The binder covers a mixed surface on a bacterial PIN domain-containing protein: hydrophobic side chains from several helices, a loop that offers a tryptophan and exposed backbone, and a scattering of charged residues. All structures and outcomes here are computational predictions, and none has been tested at the bench.

Target sequence: MRIYLDLCCFNRPYDDQNQNRIRLETEAKLILQRKIRDGECTLVWSSILDLECSKNPFPERQLAIMQWRTIAAEIIWADEQVIKMASNFMELGIGNYDALHLASAIHGQANLFVSTDDRLLKRMRSVNNVLGMLPGEALAFVEKWYEN

Starting minibinder, 91 residues: MRRAEALEEFARTGDPRALARFLYSAPGLPPSRYYEIVAFIVERLGSSPEVEEFARTSVSKLSILSATGDEEEYRAAVDEFERDLSDRARQ

Here is the predicted structure of the unmutated complex.
Amino acid sequence: MRIYLDLCCFNRPYDDQNQNRIRLETEAKLILQRKIRDGECTLVWSSILDLECSKNPFPERQLAIMQWRTIAAEIIWADEQVIKMASNFMELGIGNYDALHLASAIHGQANLFVSTDDRLLKRMRSVNNVLGMLPGEALAFVEKWYEN
Amino acid sequence: MRRAEALEEFARTGDPRALARFLYSAPGLPPSRYYEIVAFIVERLGSSPEVEEFARTSVSKLSILSATGDEEEYRAAVDEFERDLSDRARQ
Repeated sequence: MRIYLDLCCFNRPYDDQNQNRIRLETEAKLILQRKIRDGECTLVWSSILDLECSKNPFPERQLAIMQWRTIAAEIIWADEQVIKMASNFMELGIGNYDALHLASAIHGQANLFVSTDDRLLKRMRSVNNVLGMLPGEALAFVEKWYEN
Repeated sequence: MRRAEALEEFARTGDPRALARFLYSAPGLPPSRYYEIVAFIVERLGSSPEVEEFARTSVSKLSILSATGDEEEYRAAVDEFERDLSDRARQ
């Protein structure tokens, strides 16, 4: 199972954990990351994550997130195919960085695109090349996959 | 032509300022043009995983910023790239 985690997913542990949804999404994401570390799932990384992580104003958070780059099986560069695909998604009304993340995930042949952004997940439902899911949904999908 | 000549000037001289002039004069190049620069960086600084990683990461950042259309951020990234390249060339 090849998994792409977008930036909001990586940042979830640093959000207000007193909110039930945020806490549950944090827990689900951390379990997925443990499965990646253990080799049960494959992480796809991208240069979009490199750029957006570099803008994080909290150096300790930036370094913690960037450690996952070293574990990723593949780093997707913003080449002509990624940029063209992202431009097509932008024409559908997906924001610039969201479109670049999604295009990178598809180019890297990710099975799952995991995000905490409800609007993005709704807008990408017509995209057939990847499954967009919330962290809890993605965890349930991965666990059900390995049961069968 | 002039863009090709600037890139060839960098290849001949190894001067990061020539590369910066090229990048300033031509924001919005197709990604393939940015990735041609990787080969020139590797030729100048040597072929190693570290140099290739630096080159690809730097070029991909410029490609992204060109695609998002933030001119101020693009120019700042070109300046940073020139400085990083200069520092590595002194080693």

Most of the starting interface comes from the binder's fourth helix. Its I64 sits against target S47, I48, L51 and A78, while S60 and S63 hydrogen-bond to the backbone of target A78. From the third helix, P31 and Y35 meet the target around the W77 to D79 loop. Salt bridges join binder E53 to target R69, and E73, on the binder's fifth helix, to target K55. This design is the running best until a variant improves on it.

E53K+R56W is predicted to be severely damaging. On the fourth helix, E53K puts a positive charge where an acid pairs with target R69, and R56W puts a bulky ring where arginine lies on target W77. The variant cannot be placed reliably on the target, so repulsion and crowding are only plausible explanations.

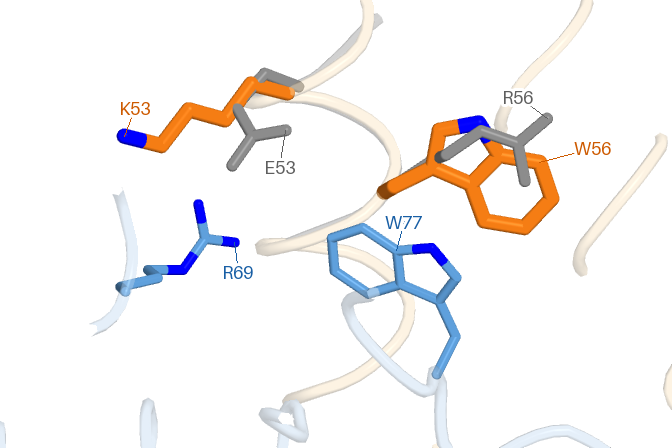
E53K+R56W overlaid on the earlier pose near target R69 and W77, with old side chains in gray, new ones in orange and target residues in blue. Dashes in these pictures mark polar contacts in a single prediction; some don't hold up in repeat predictions, and the text doesn't count them.

At the same positions, E53P+R56A is also predicted to be very damaging, with no dependable binding mode. Proline cannot form the salt bridge to target R69 and may disturb the helix, and alanine offers target W77 little surface.

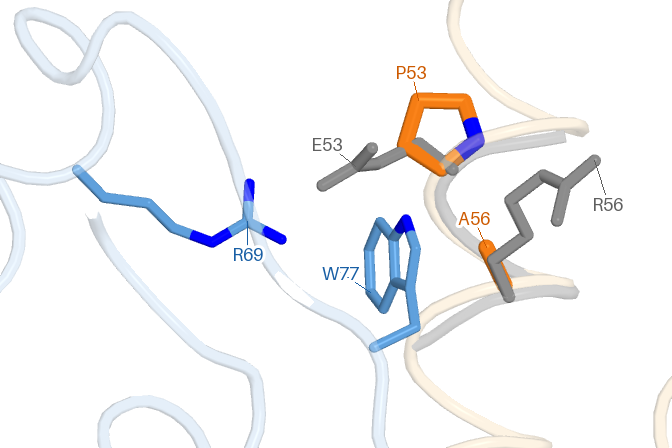
E53P+R56A superimposed on the earlier pose, beside target R69 and W77.

I64L+E73P is predicted to be damaging. Leucine keeps the isoleucine's partners and even reaches target L100, but proline gives up the salt bridge to target K55. Binder Y35 and S60 also lose some of their hold on the target loop. Either mutation could be responsible.

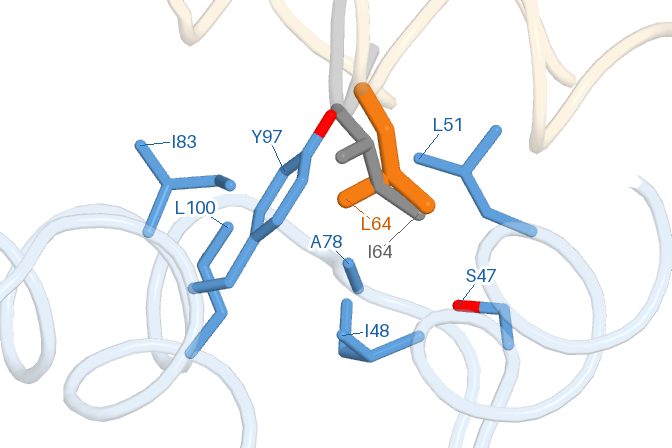
I64L among target S47, I48, L51, A78 and L100.

For S60T+E73K, the predicted effect is strongly damaging. Binder S60 ordinarily hydrogen-bonds to target S47 as well as A78, and threonine's extra methyl may not fit there, while the new lysine would face target K55. With no trustworthy pose, neither idea can be checked.

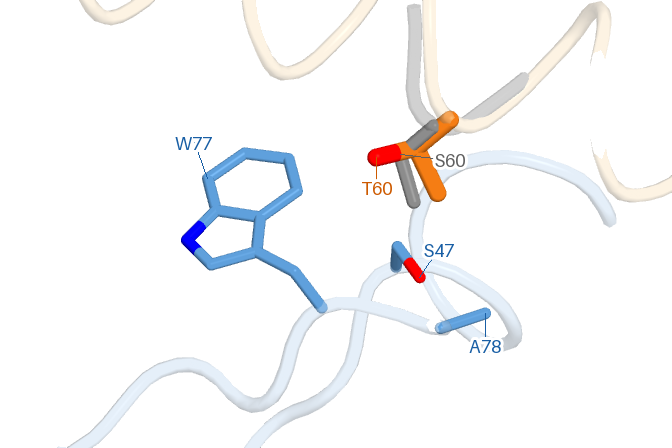
S60T with target S47, W77 and A78.

E53L+E73K is predicted to be damaging. Leucine rests against target R69 and W77 in place of the ion pair, and K73 lies near the like-charged target K55. Binder S60 and S63 also let go of the target A78 backbone. The complex still forms in the model, which suggests that the salt bridges help without being indispensable.

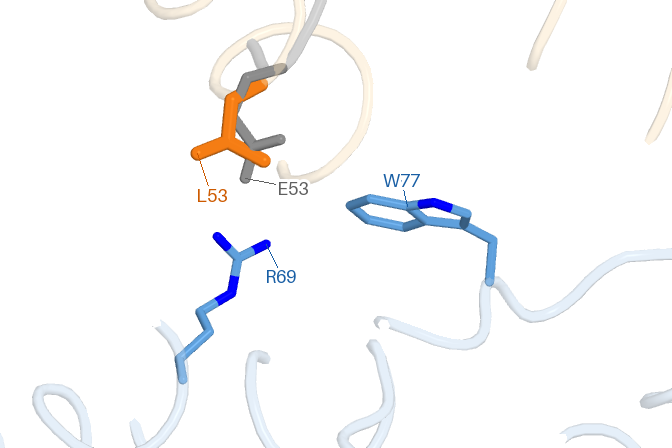
E53L next to target R69 and W77.

T57H+T68D is predicted to be highly damaging, and the binder's position becomes uncertain. In the running best, T57 only grazes target D50, R69 and W77, while T68, further along the fourth helix, leans on target Y97. Histidine may be too large for the first site, or a carboxylate may be costly to shield from water at the second.

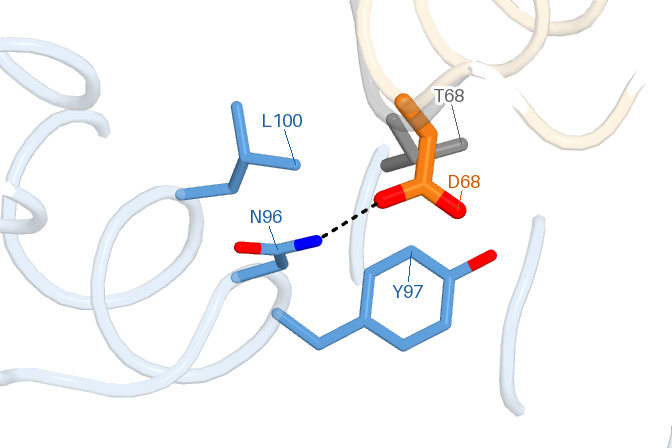
T68D beside target N96, Y97 and L100.

The prediction for R56L+I64Y is severely damaging. No reliable complex emerges, but tyrosine plausibly overfills the space that isoleucine occupies between target I48, L51 and A78. Leucine also lacks the flat guanidinium group with which arginine can engage a ring such as target W77.

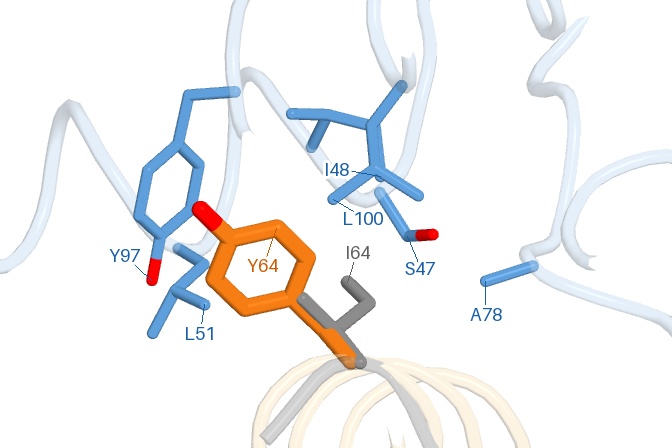
I64Y laid onto the earlier pose, among target S47, I48, L51 and A78.

Y35W+K61L is predicted to be damaging. Tryptophan retains the tyrosine's loop contacts, including the hydrogen bond to target A78, and leucine touches target D50 in addition to the lysine's partner, L51. These local contacts do not explain the result. Elsewhere, binder P31 parts from target D79 and binder S63 loses its hydrogen bond, perhaps reflecting a small shift in seating.

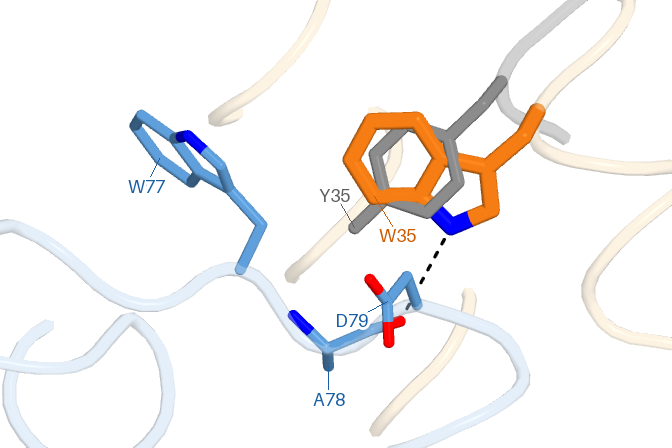
Y35W against target W77, A78 and D79.

T57V+S60V is predicted to be very damaging, leaving no well-defined pose. Both positions lose a hydroxyl. Valine is close to threonine in shape, so suspicion falls more on position 60, where it adds bulk and cannot make serine's side-chain hydrogen bonds, though the pair does not isolate this.

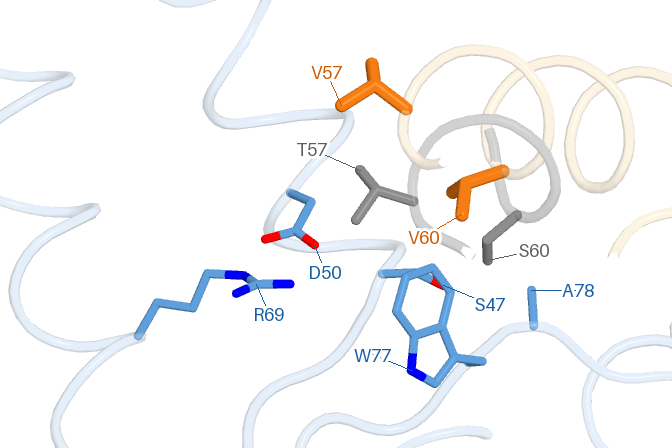
T57V+S60V with target S47, D50, R69, W77 and A78.

K61A+S63A is predicted to be strongly advantageous, and it becomes the running best. Oddly, both positions lose contact: A61 only brushes target L51, and A63 has no lasting partner. Around them the interface readjusts. Binder P30 and S32 engage target E80 and binder T57 meets target D50, while P31, Y35 and S60 of the binder each give up some contact. Trimming the lysine and removing a hydroxyl from a largely nonpolar spot may let the helix settle more comfortably, but neither mutation can take the credit alone.

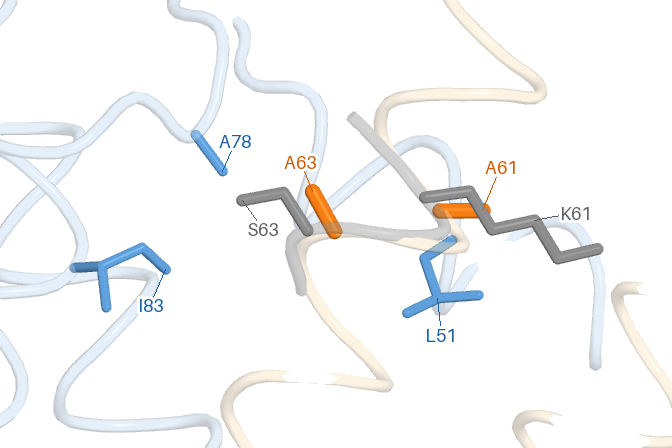
K61A+S63A near target L51, A78 and I83.

On that background, S32G+A63V is predicted to be advantageous, and both mutations are carried forward. Valine reaches target A78 and I83, a hydrophobic patch that alanine does not steadily touch. On the third helix, glycine loses the serine's side-chain hydrogen bond to target E80 but keeps the backbone one. The added nonpolar contact is a likely source of the gain, although glycine may contribute.

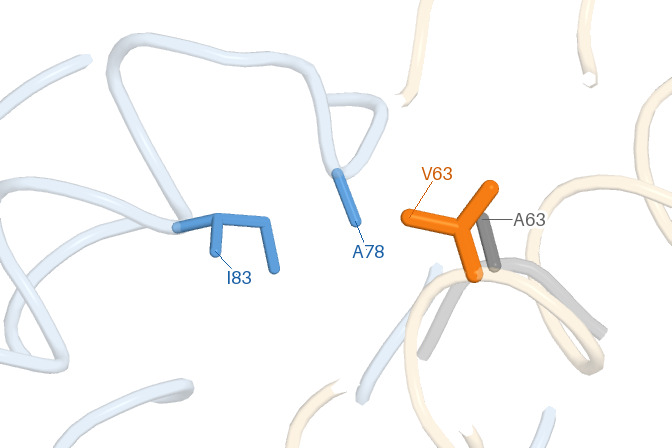
A63V with target A78 and I83.

S60T+A61S is predicted to be damaging. Threonine still touches target S47 and W77, but the serine's hydrogen bond to S47 is gone, while S61 skims target L51 much as alanine does. Keeping a hydroxyl at position 60 is apparently not enough, perhaps because branching turns it away from its partner.

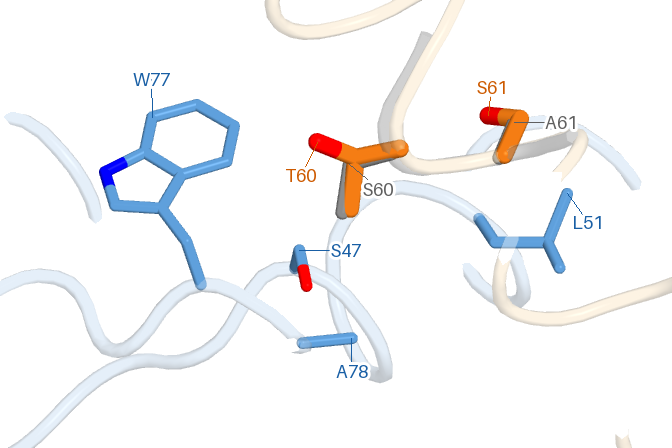
S60T+A61S alongside target S47, L51, W77 and A78.

With T57W+I64N, the change is predicted to be severely damaging, and the binder has no convincing placement. Asparagine would bring a polar amide to the mostly hydrophobic site held by I64. Tryptophan would need far more room than threonine does near target D50, R69 and W77.

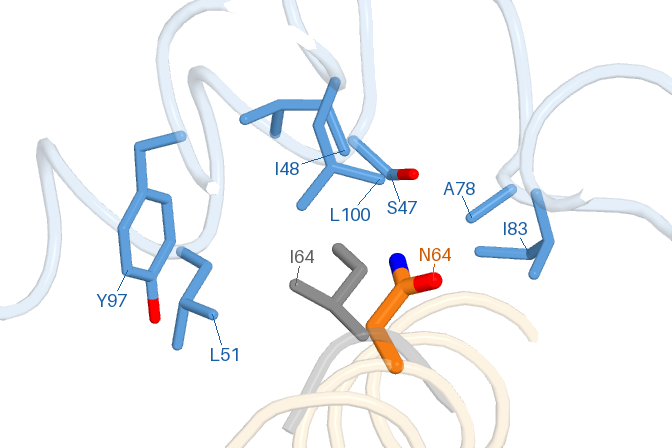
I64N overlaid on the earlier pose, with target S47, I48, L51 and A78.

A61V+V63T is predicted to be highly damaging. V61 makes fuller contact with target L51, whereas T63 draws back from target A78 and I83. New hydrogen bonds, from binder T57 to target R69 and binder S60 to target A78, do not rescue the variant. A reasonable reading is that position 63 needs a nonpolar side chain and that extra bulk at 61 is unwelcome.

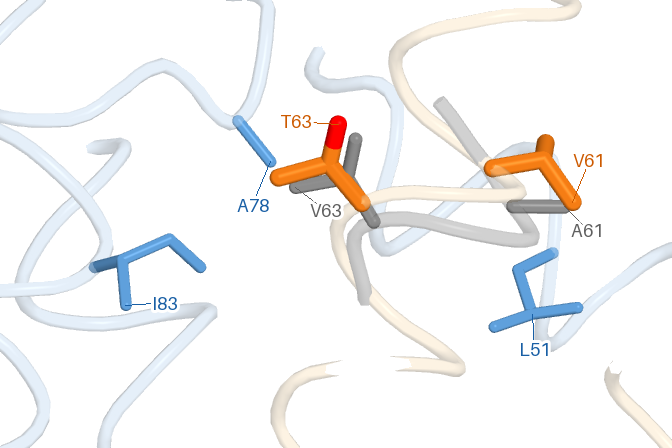
A61V+V63T beside target L51, A78 and I83.

E53W+I64L is likewise predicted to be very damaging. Tryptophan removes the charge that pairs with target R69, and leucine changes the shape presented to target I48 and L51. The pose is too uncertain to read, but I64L retains a defined one when paired with E73P, so the large ring at 53 may be the greater burden.

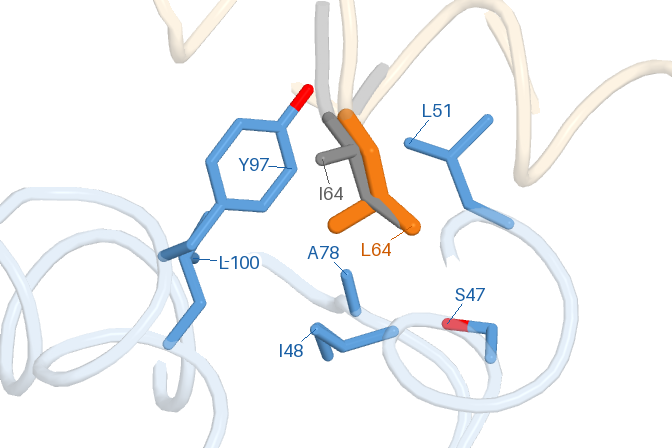
I64L with target S47, I48, L51, A78 and L100.

The pair R56E+L65Q is predicted to be damaging. The new side chains keep their respective partners, target W77 and L51, but offer them an acid in place of arginine and an amide in place of leucine, probably poorer matches. The third helix also changes its grip: binder Y34 moves onto the loop, and binder Y35 trades its hold on target A78 for a hydrogen bond to D79.

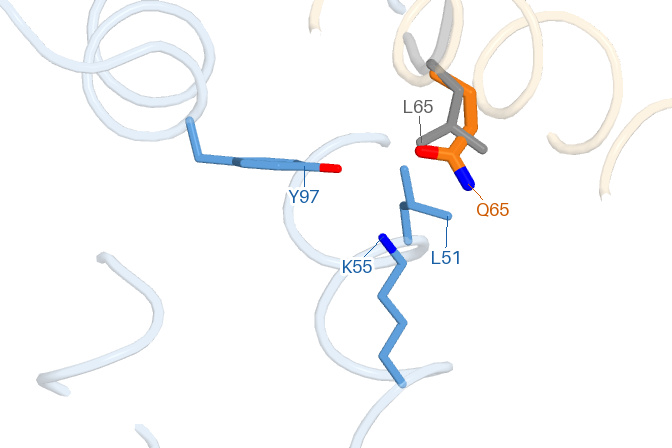
L65Q near target L51, K55 and Y97.

T57R+I64L comes out as damaging in the prediction. Where threonine makes only glancing contact, arginine forms a salt bridge with target D50 and lies on W77, but it also approaches target R69, which may cancel the benefit. Leucine again extends to target L100, and again the longer reach comes with no overall gain.

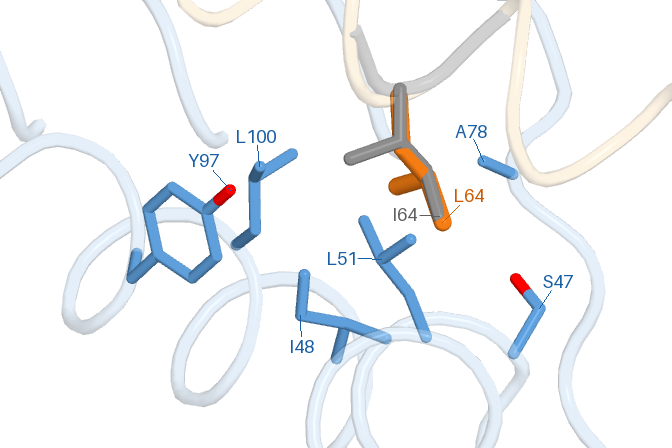
I64L surrounded by target S47, I48, L51, A78, Y97 and L100.

V63T+A67L is predicted to be damaging. Threonine keeps contact with target I83 but loses A78, and leucine leaves the alanine's partner, I83, for target M90 and L100. Binder R33 and Y34 take over from P31 around target D79 and E80, and binder Y35 loses its hydrogen bond to the loop backbone. The larger residue at 67 may be nudging the binder out of position, on top of any cost of polarity at 63.

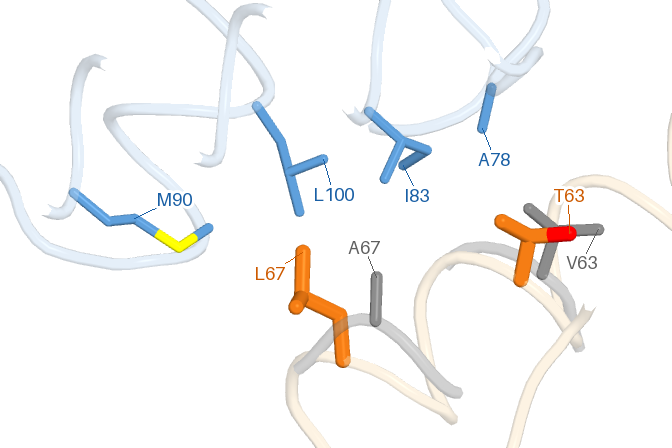
V63T+A67L with target A78, I83, M90 and L100.

G32S+V63S, which restores both starting serines, is predicted to be damaging. S32 regains its side-chain hydrogen bond to target E80, but S63 scarcely reaches target A78 and leaves I83, and binder Y35 no longer rests on A78. This fits the idea that nonpolar contact at 63 is worth more than the extra hydrogen bond at 32.

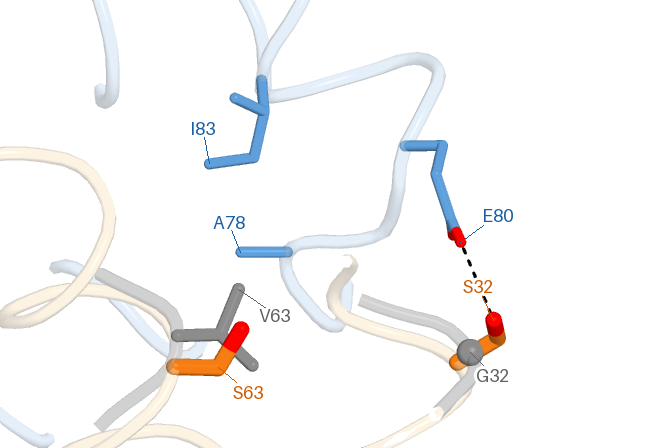
G32S+V63S near target A78, E80 and I83.

The best design overall carries S32G+K61A+S63V relative to the start. Together these mutations are predicted to be strongly advantageous, and the interface is modelled with confidence.

Final sequence: MRRAEALEEFARTGDPRALARFLYSAPGLPPGRYYEIVAFIVERLGSSPEVEEFARTSVSALVILSATGDEEEYRAAVDEFERDLSDRARQ

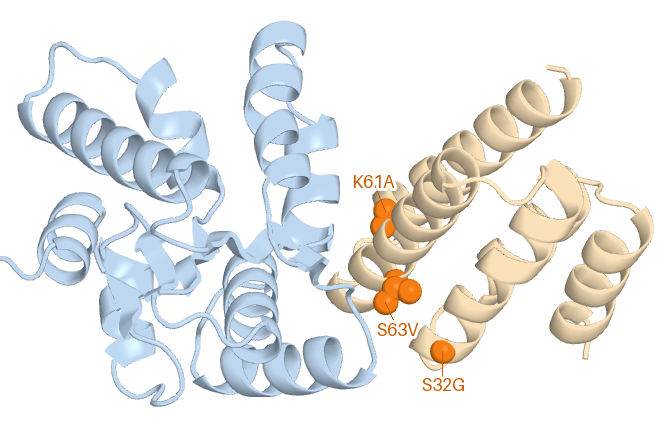
The whole final complex, with the target in pale blue, the binder in pale orange and the side chains that differ from the start as orange spheres.

Against this target, the predictions favor a helix with compact hydrophobic side chains: I64 against target S47, I48, L51 and A78, V63 over target A78 and I83, L65 on target L51, and alanines at 61 and 67. They favor an unbranched serine at 60 to hydrogen-bond with target S47, R56 on target W77, and T68 against target N96 and Y97. On the neighboring helix, P31 and the backbone of G32 hold target E80, and Y35 bonds to the backbone of target A78. Acids at binder positions 53 and 73 complement target R69 and K55.

The predictions disfavor polar residues at 63 and 64, branching at 60, added bulk at 57, 61, 64 or 67, and positive charges facing the target's basic residues. Because the mutations come in pairs, these preferences are inferences, best supported where a position is varied repeatedly. Across the variants, side chains of suitable size and polarity appear to matter more than added contacts.